The target was a DUF4440 domain-containing protein from Actinomycetes.

Target sequence: MTETTTARDFFDTYTRALLDRDATAIADLYAVPALIEFPGQAVAVSDRAQTEAFFAAAVGQYAGVNEARAEIDVIAETGHSRWVDVRWLHDGEPAERFVYQLVLTEGRWEIAVLTPMDT

Starting antibody Fv (chains H: and L:, each numbered sequentially): VH: QVQLVQSGAEVKKPGASVKVSCKASGYVGIFFEIHWVRQAPGQGLEWMGWITFFMSVTNYAQKVQGRVTMTADTSTSTAYMDLRSLRSDDTAVYYCARNDRRRGLDVWGQGTTVTVSS VL: DIVMTQTPLSLSVTPGQPASISCKSSQSLLRSNGKNRLYWYLQKPGQPPQLLIYEASNRASGVPDRFSGSGSGTDFTLKISRVEAEDVGIYYCMQNFGLPATFGQGTKVEIK

Computed backbone of the complex, before any changes:
């Protein structure tokens, strides 16, 4: 992913990796370190192997999903950071919503922060 | 559709431990949360805590902090709630429930009755 | 903890008549996105709770339109326009605005 990669291009790549259940490709789209924000607790991800292991355990959930679509709203950005509100649809049905921070590091956009949203 | 099936009823003496299981099926999503809620006889609902299924991040209600451990086994799609040092006031029906970010606790297990008596 | 207070705690209703249940929270449940983190559940005898209303006013799938939720901030109401025999049980409000999630005391609805 290059400096000119749009948020849509990023999430098109991420969606393909999820549907392919490719934990390695997914982990390549996450920064190190990264932060996942839960209510009352933050989880720091300090290496790529941690990210890959998490998705290797979780992506089996996509086995029954034929299509996934990210509805993207860029809520704030600068040259090195994008805050993106994403509503996921699985097979046309609302699934999950996250706010992501994408950061540009050494010419690559990567997820640095992920916050599950309650609405 | 998401379904949650819990383990069967338990009778325990004070001071013992109980481990209730909650098997999930039909789940879709990466950050799957299971909440545990209990209901003493003739009483209302009391939240006990939650676990993220795939990351095993937990939050416990202060009332049970130090006595409860929540875990998940992703290979069997099963969450567990282990409550130790049981007292008679732990007698309750224990529910697991899925948290949906919009709909809250929208899918519930059938409940597991735990009776603590001397 | 956010305290949830329901009134009344018991309600006896003639079939076909309306019912109204109040839920008040000790602090606002309104998120900056304009949504209230307030939920209504029905627990029928011998069953687990089932979701009726989410985000204060949205009916869950399969819930009849005789059920409606309203209110914002700290004051919320569940209304049943015409109570039927299948509506008997205990109604709970719940908030998940803060940790821990908390429930009201419950309102028992009976047919007289």
């Amino acid at each position: 992913m290059t400096e000119t990669t749009t948020a849509r291009d990023f999430f098109d790549t991420y969606t393909r990796a999820l549907l392919d259940r490719d934990a390695t490709a997914i982990a390549d789209l996450y920064a190190v370190p990264a932060l996942i924000e839960f209510p009352g607790q933050a989880v720091a991800v300090s290496d790529r192997a941690q990210t890959e292991a998490f998705f290797a355990a979780a992506v089996g959930q996509y086995a029954g999903v034929n299509e996934a679509r990210a509805e993207i709203d860029v809520i704030a950005e600068t040259g090195h950071s994008r805050w993106v509100d994403v509503r996921w649809l699985h097979d046309g049905e609302p699934a999950e919503r996250f706010v992501y921070q994408l950061v540009l590091t050494e010419g690559r956009w990567e997820i640095a922060v992920l916050t599950p949203m309650d609405t | 559709q998401v379904q949650l099936v819990q383990s069967g009823a338990e009778v325990k003496k004070p001071g013992a431990s109980v481990k209730v299981s909650c098997k999930a099926s039909g789940y879709v999503g990466i950050f799957f949360e299971i909440h545990w809620v209990r209901q003493a006889p003739g009483q209302g609902l009391e939240w006990m805590g939650w676990i993220t299924f795939f990351m095993s991040v937990t939050n416990y209600a202060q009332k049970v902090q130090g006595r409860v451990t929540m875990t998940a086994d992703t290979s069997t799609s099963t969450a567990y709630m282990d409550l130790r040092s049981l007292r008679s006031d732990d007698t309750a029906v224990y529910y697991c429930a899925r948290n949906d970010r919009r709909r809250g606790l929208d899918v519930w297990g059938q409940g597991t009755t735990v009776t603590v008596s001397s | 903890d956010i305290v949830m207070t329901q009134t009344p705690l018991s309600l006896s209703v003639t079939p076909g008549q309306p019912a109204s249940i109040s839920c008040k929270s000790s602090q606002s449940l309104l998120r900056s996105n304009g949504k209230n983190r307030l939920y209504w559940y029905l627990q029928k005898p011998g069953q687990p709770p089932q979701l009726l209303i989410y985000e204060a006013s949205n009916r869950a799938s399969g819930v009849p339109d005789r059920f409606s939720g309203s209110g914002s901030g700290t004051d919320f109401t569940l209304k049943i326009s015409r109570v039927e025999a299948e509506d008997v049980g205990i109604y709970y409000c719940m908030q998940n605005f803060g940790l821990p999630a908390t429930f009201g005391q419950g309102t028992k609805v009976e047919i007289k």

Every structure and effect on binding described here was computed, and none was measured in an experiment.

The first design carried H:V28I/L:R37Y, and predicted affinity was essentially unchanged. H:I28 made a backbone hydrogen bond to target Q61, which the valine had only grazed. L:Y37 still lay against target D118 but lacked the arginine's salt bridge and hydrogen bond. The L:R31 salt bridge to D118 and the L:N33 hydrogen bond to target T119 also disappeared. Gains and losses may have cancelled, and the starting Fv remained the template, the best design so far and the basis for the next.

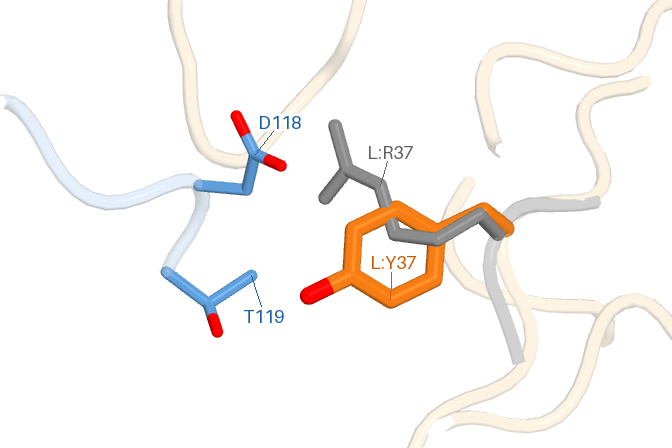
L:R37Y beside target D118 and T119, with the old side chain gray, the new one orange and target residues blue. Only one of the repeated predictions is pictured each time, with dashes for its possible hydrogen bonds; some don't hold up in repeat predictions, and the text doesn't count them.

With H:V28I/H:F32R, predicted affinity increased greatly. H:I28 again bonded to target Q61 through its backbone. H:F32 had made no stable contact, whereas H:R32 formed a salt bridge with target E96 and a hydrogen bond to the backbone of A95. Placing a long cationic side chain by that acid plausibly helped, although it was not tested alone. Both substitutions entered the template.

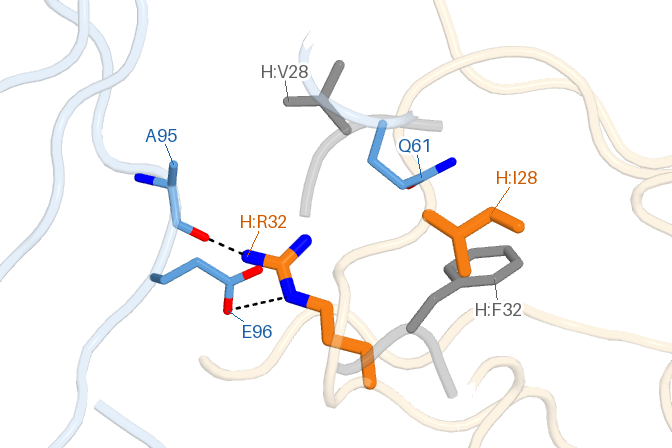
H:V28I/H:F32R with target Q61, A95 and E96, the old binder laid onto the new pose.

H:V57Y/L:N33H was predicted to be harmful and was dropped. H:Y57 kept the valine's contacts with target Q41 and V43 but lost F38, while L:H33 gave up the hydrogen bond to target T119. Either ring may have fitted less well than the smaller residue it replaced.

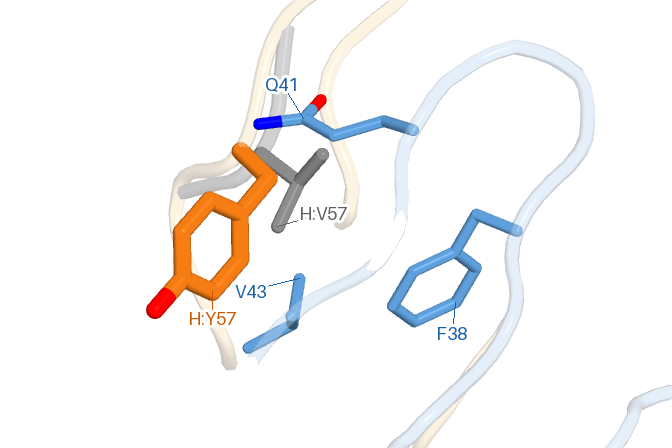
H:V57Y with target F38, Q41 and V43.

L:A56G/L:F97Y had a neutral predicted effect. Neither position engaged the target steadily before or after, which probably explained the indifference. The template stayed as it was.

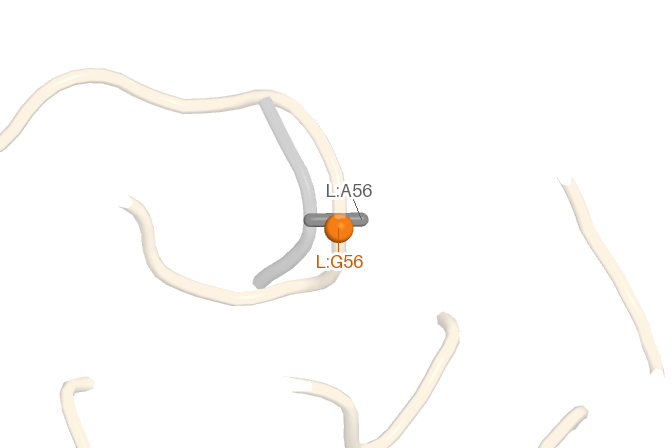
L:A56G, with no target residue near enough to draw.

H:F54V/L:N33Q made the Fv less likely to bind, by the model. H:V54 still touched target F54 and added F38, and H:M55 reached target Q50, but H:F31 lost its contact with target F54. L:Q33 lost the hydrogen bond to target T119, perhaps because its longer side chain misplaced the amide. Neither substitution was kept.

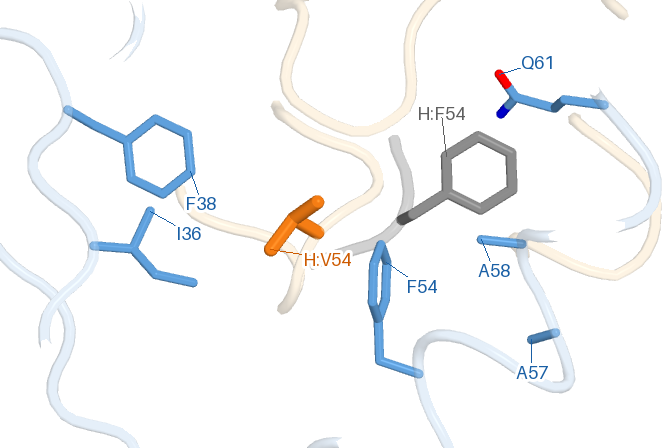
H:F54V among target I36, F38, F54, A57, A58 and Q61.

For H:I28Y/L:L99W, the predicted effect was strongly negative. In the template, H:I28 had bonded to target Q61 through its backbone and L:L99 had rested on target P39. The variant could not be placed reliably on the target, so crowding by the larger rings was only a guess. The pair was discarded.

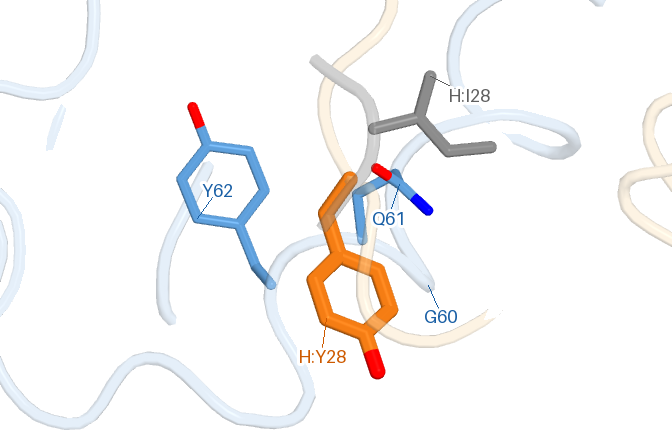
H:I28Y near target G60, Q61 and Y62, the variant laid onto the earlier design's pose.

H:E33K/H:F54M sharply decreased predicted affinity and was also set aside. It reversed a charge at the fringe of target P39 and removed an aromatic ring that had lain against target F54. No dependable complex emerged to show which change mattered.

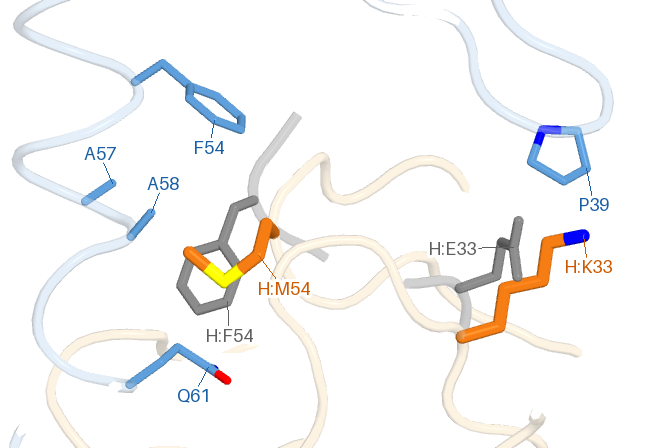
H:E33K/H:F54M with target P39, F54, A57, A58 and Q61.

The next design, H:F54W/H:V57L, had a negative predicted effect. H:L57 kept the valine's partners, and H:W54 spread from target F54 onto I36, F38, V43, V45 and F55. However, H:I30 lost target Y62 and H:F31 lost target F54. The bulky indole may have claimed hydrophobic surface at the expense of CDR-H1. The template was retained.

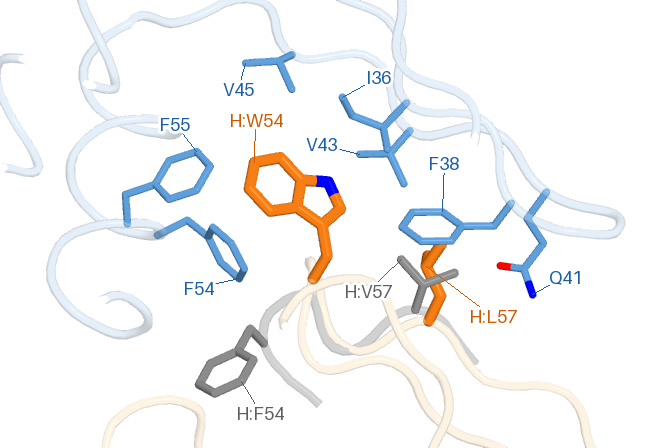
H:F54W/H:V57L against target I36, F38, Q41, V43, V45, F54 and F55.

H:G29Q/H:M55V was predicted to be very harmful and went no further. H:G29 had made a backbone hydrogen bond to target Q61, and H:M55 had touched target V43. The loop may have favored glycine, or valine may have been too short, but the variant's placement was too uncertain for contacts to settle this.

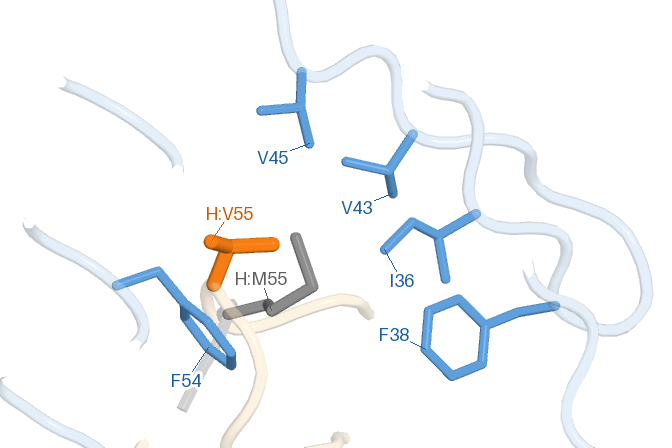
H:M55V with target I36, F38, V43, V45 and F54.

H:T52I/H:M55F increased predicted affinity. H:I52 met target F38 as the threonine had, now with a wholly nonpolar side chain. H:F55 traded the methionine's contact with target V43 for I36, F38 and F54, a hydrophobic cluster likely to suit an aromatic ring. CDR-H1 contacts shifted too: H:F31 gained target F55 and P116, and H:R32 bonded to the backbone of target M117, while H:Y27 lost its packing against target E96 and both H:I30 and H:F31 left target F54. The pair was carried forward, with the credit undivided.

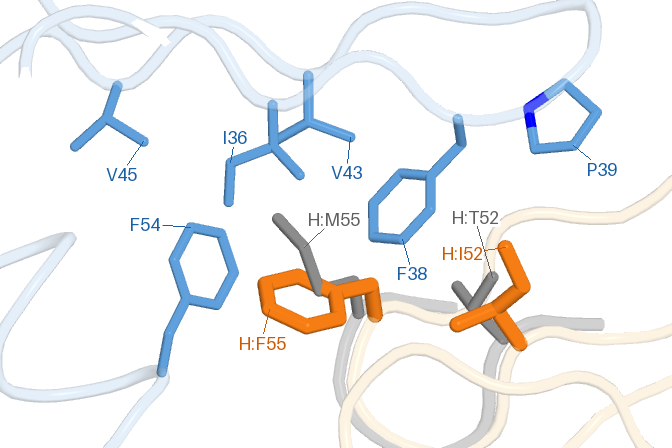
H:T52I/H:M55F with target I36, F38, P39, V43, V45 and F54.

H:R101Y/L:L99T was predicted to be helpful. H:R101 had contacted target E96, R97, M117 and D118 and bonded to the T119 backbone. H:Y101 gave up M117 but lay along target P94 through R97, D118 and T119, with a backbone-to-backbone hydrogen bond to T119. H:Y27 gained packing against target Y62 and E96, and H:R32 bonded to the target R97 backbone. L:T99 lost the leucine's contact with target P39, so the ring's broad packing seemed the likelier cause. This design became the template.

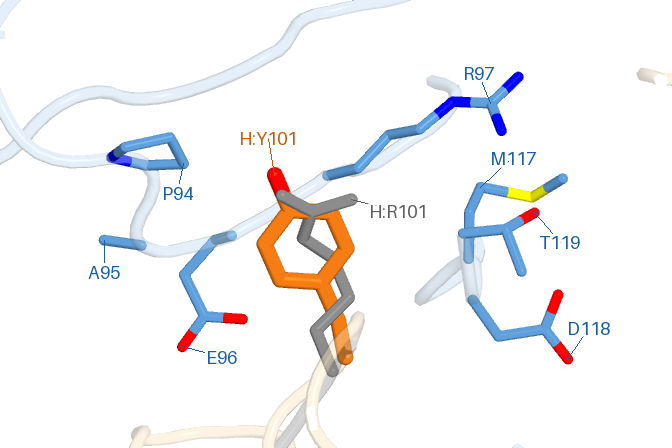
H:R101Y with target P94 through R97 and M117 through T119.

With H:G29R/H:R103S, predicted affinity decreased. H:R29 formed a salt bridge with target E96 and bonded to the A95 backbone, but H:G26 and position 29 lost their backbone bonds to target Q61, and H:Y27 lost its hold on E96. H:S103 shed only a marginal contact with target P94. The new salt bridge apparently did not repay the disrupted network, and neither substitution was adopted.

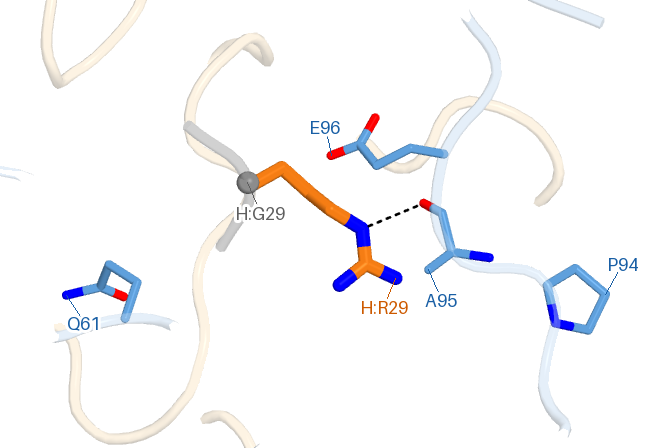
H:G29R with target Q61, P94, A95 and E96.

H:Y101R/L:R31Y left the Fv less likely to bind, by the model. The restored H:R101 touched only target P116 and D118, and L:Y31 replaced a salt bridge to D118 with a hydrogen bond and packing. H:R32 exchanged its bonds to the target backbone at R97 and M117 for one at A95, and H:G26 lost its bond to target Q61, though contacts appeared elsewhere. The result fitted a preference for H:Y101 without isolating it, and the template stood.

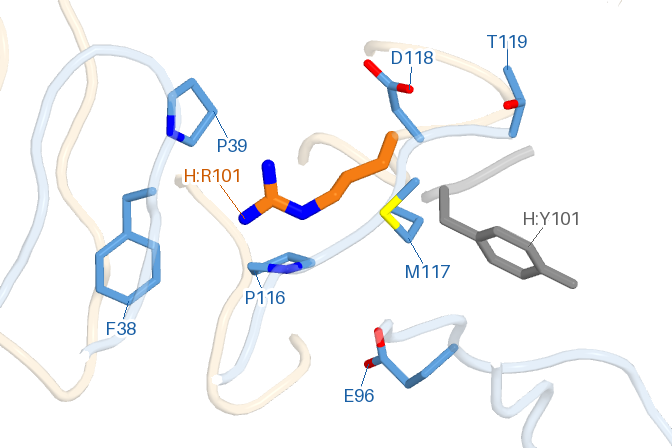
H:Y101R with target F38, P39, E96 and P116 through T119.

The predicted effect of H:F55P/L:R37I was severely negative. It removed the ring that had met target I36, F38 and F54, along with a salt bridge to target D118. Proline might also have distorted CDR-H2, but there was no trustworthy bound structure to inspect. The pair was rejected.

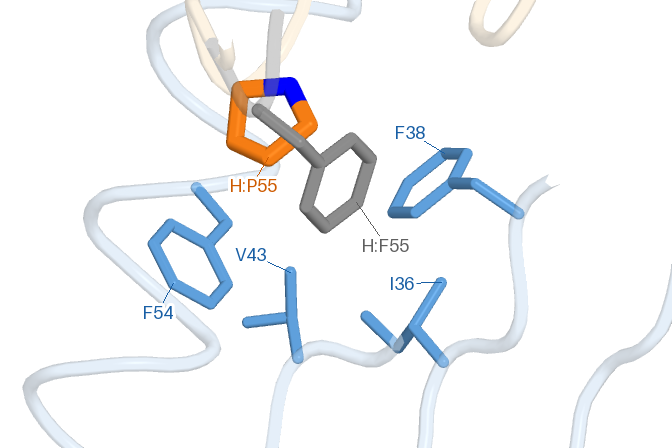
H:F55P with target I36, F38, V43 and F54.

The best design overall combined H:V28I/H:F32R/H:T52I/H:M55F/H:R101Y/L:L99T. Its predicted affinity was far above that of the starting Fv, and its interface was modelled with confidence.

Final sequence: VH: QVQLVQSGAEVKKPGASVKVSCKASGYIGIFREIHWVRQAPGQGLEWMGWIIFFFSVTNYAQKVQGRVTMTADTSTSTAYMDLRSLRSDDTAVYYCARNDYRRGLDVWGQGTTVTVSS VL: DIVMTQTPLSLSVTPGQPASISCKSSQSLLRSNGKNRLYWYLQKPGQPPQLLIYEASNRASGVPDRFSGSGSGTDFTLKISRVEAEDVGIYYCMQNFGTPATFGQGTKVEIK

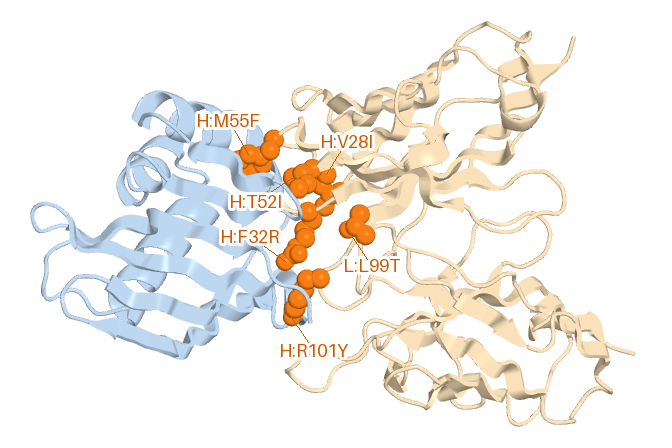
The final complex, with the target pale blue, the binder pale orange and side chains that differ from the start as orange spheres.

The predictions favored nonpolar side chains at H:I30, H:F31, H:I52 and H:F55 over the target's hydrophobic surface around I36, F38, F54 and F55, flanked by H:F54 and a compact H:V57. They also favored a CDR-H1 backbone bonded to target Q61 through H:G26, H:I28 and H:G29. Around target E96, the preferred partners were a cationic H:R32 and the tyrosines H:Y27 and H:Y101, while L:R31 and L:R37 paired with target D118 and the short amide of L:N33 bonded to target T119.

Because substitutions came in pairs, the warnings were less certain. The predictions argued against replacing H:G29 or H:F54, enlarging H:V57 or L:N33, putting valine or proline in place of H:F55, reversing the charge of H:E33, or combining large rings at H:28 and L:99. Extra contacts at one position did not reliably raise predicted affinity when neighboring residues lost theirs.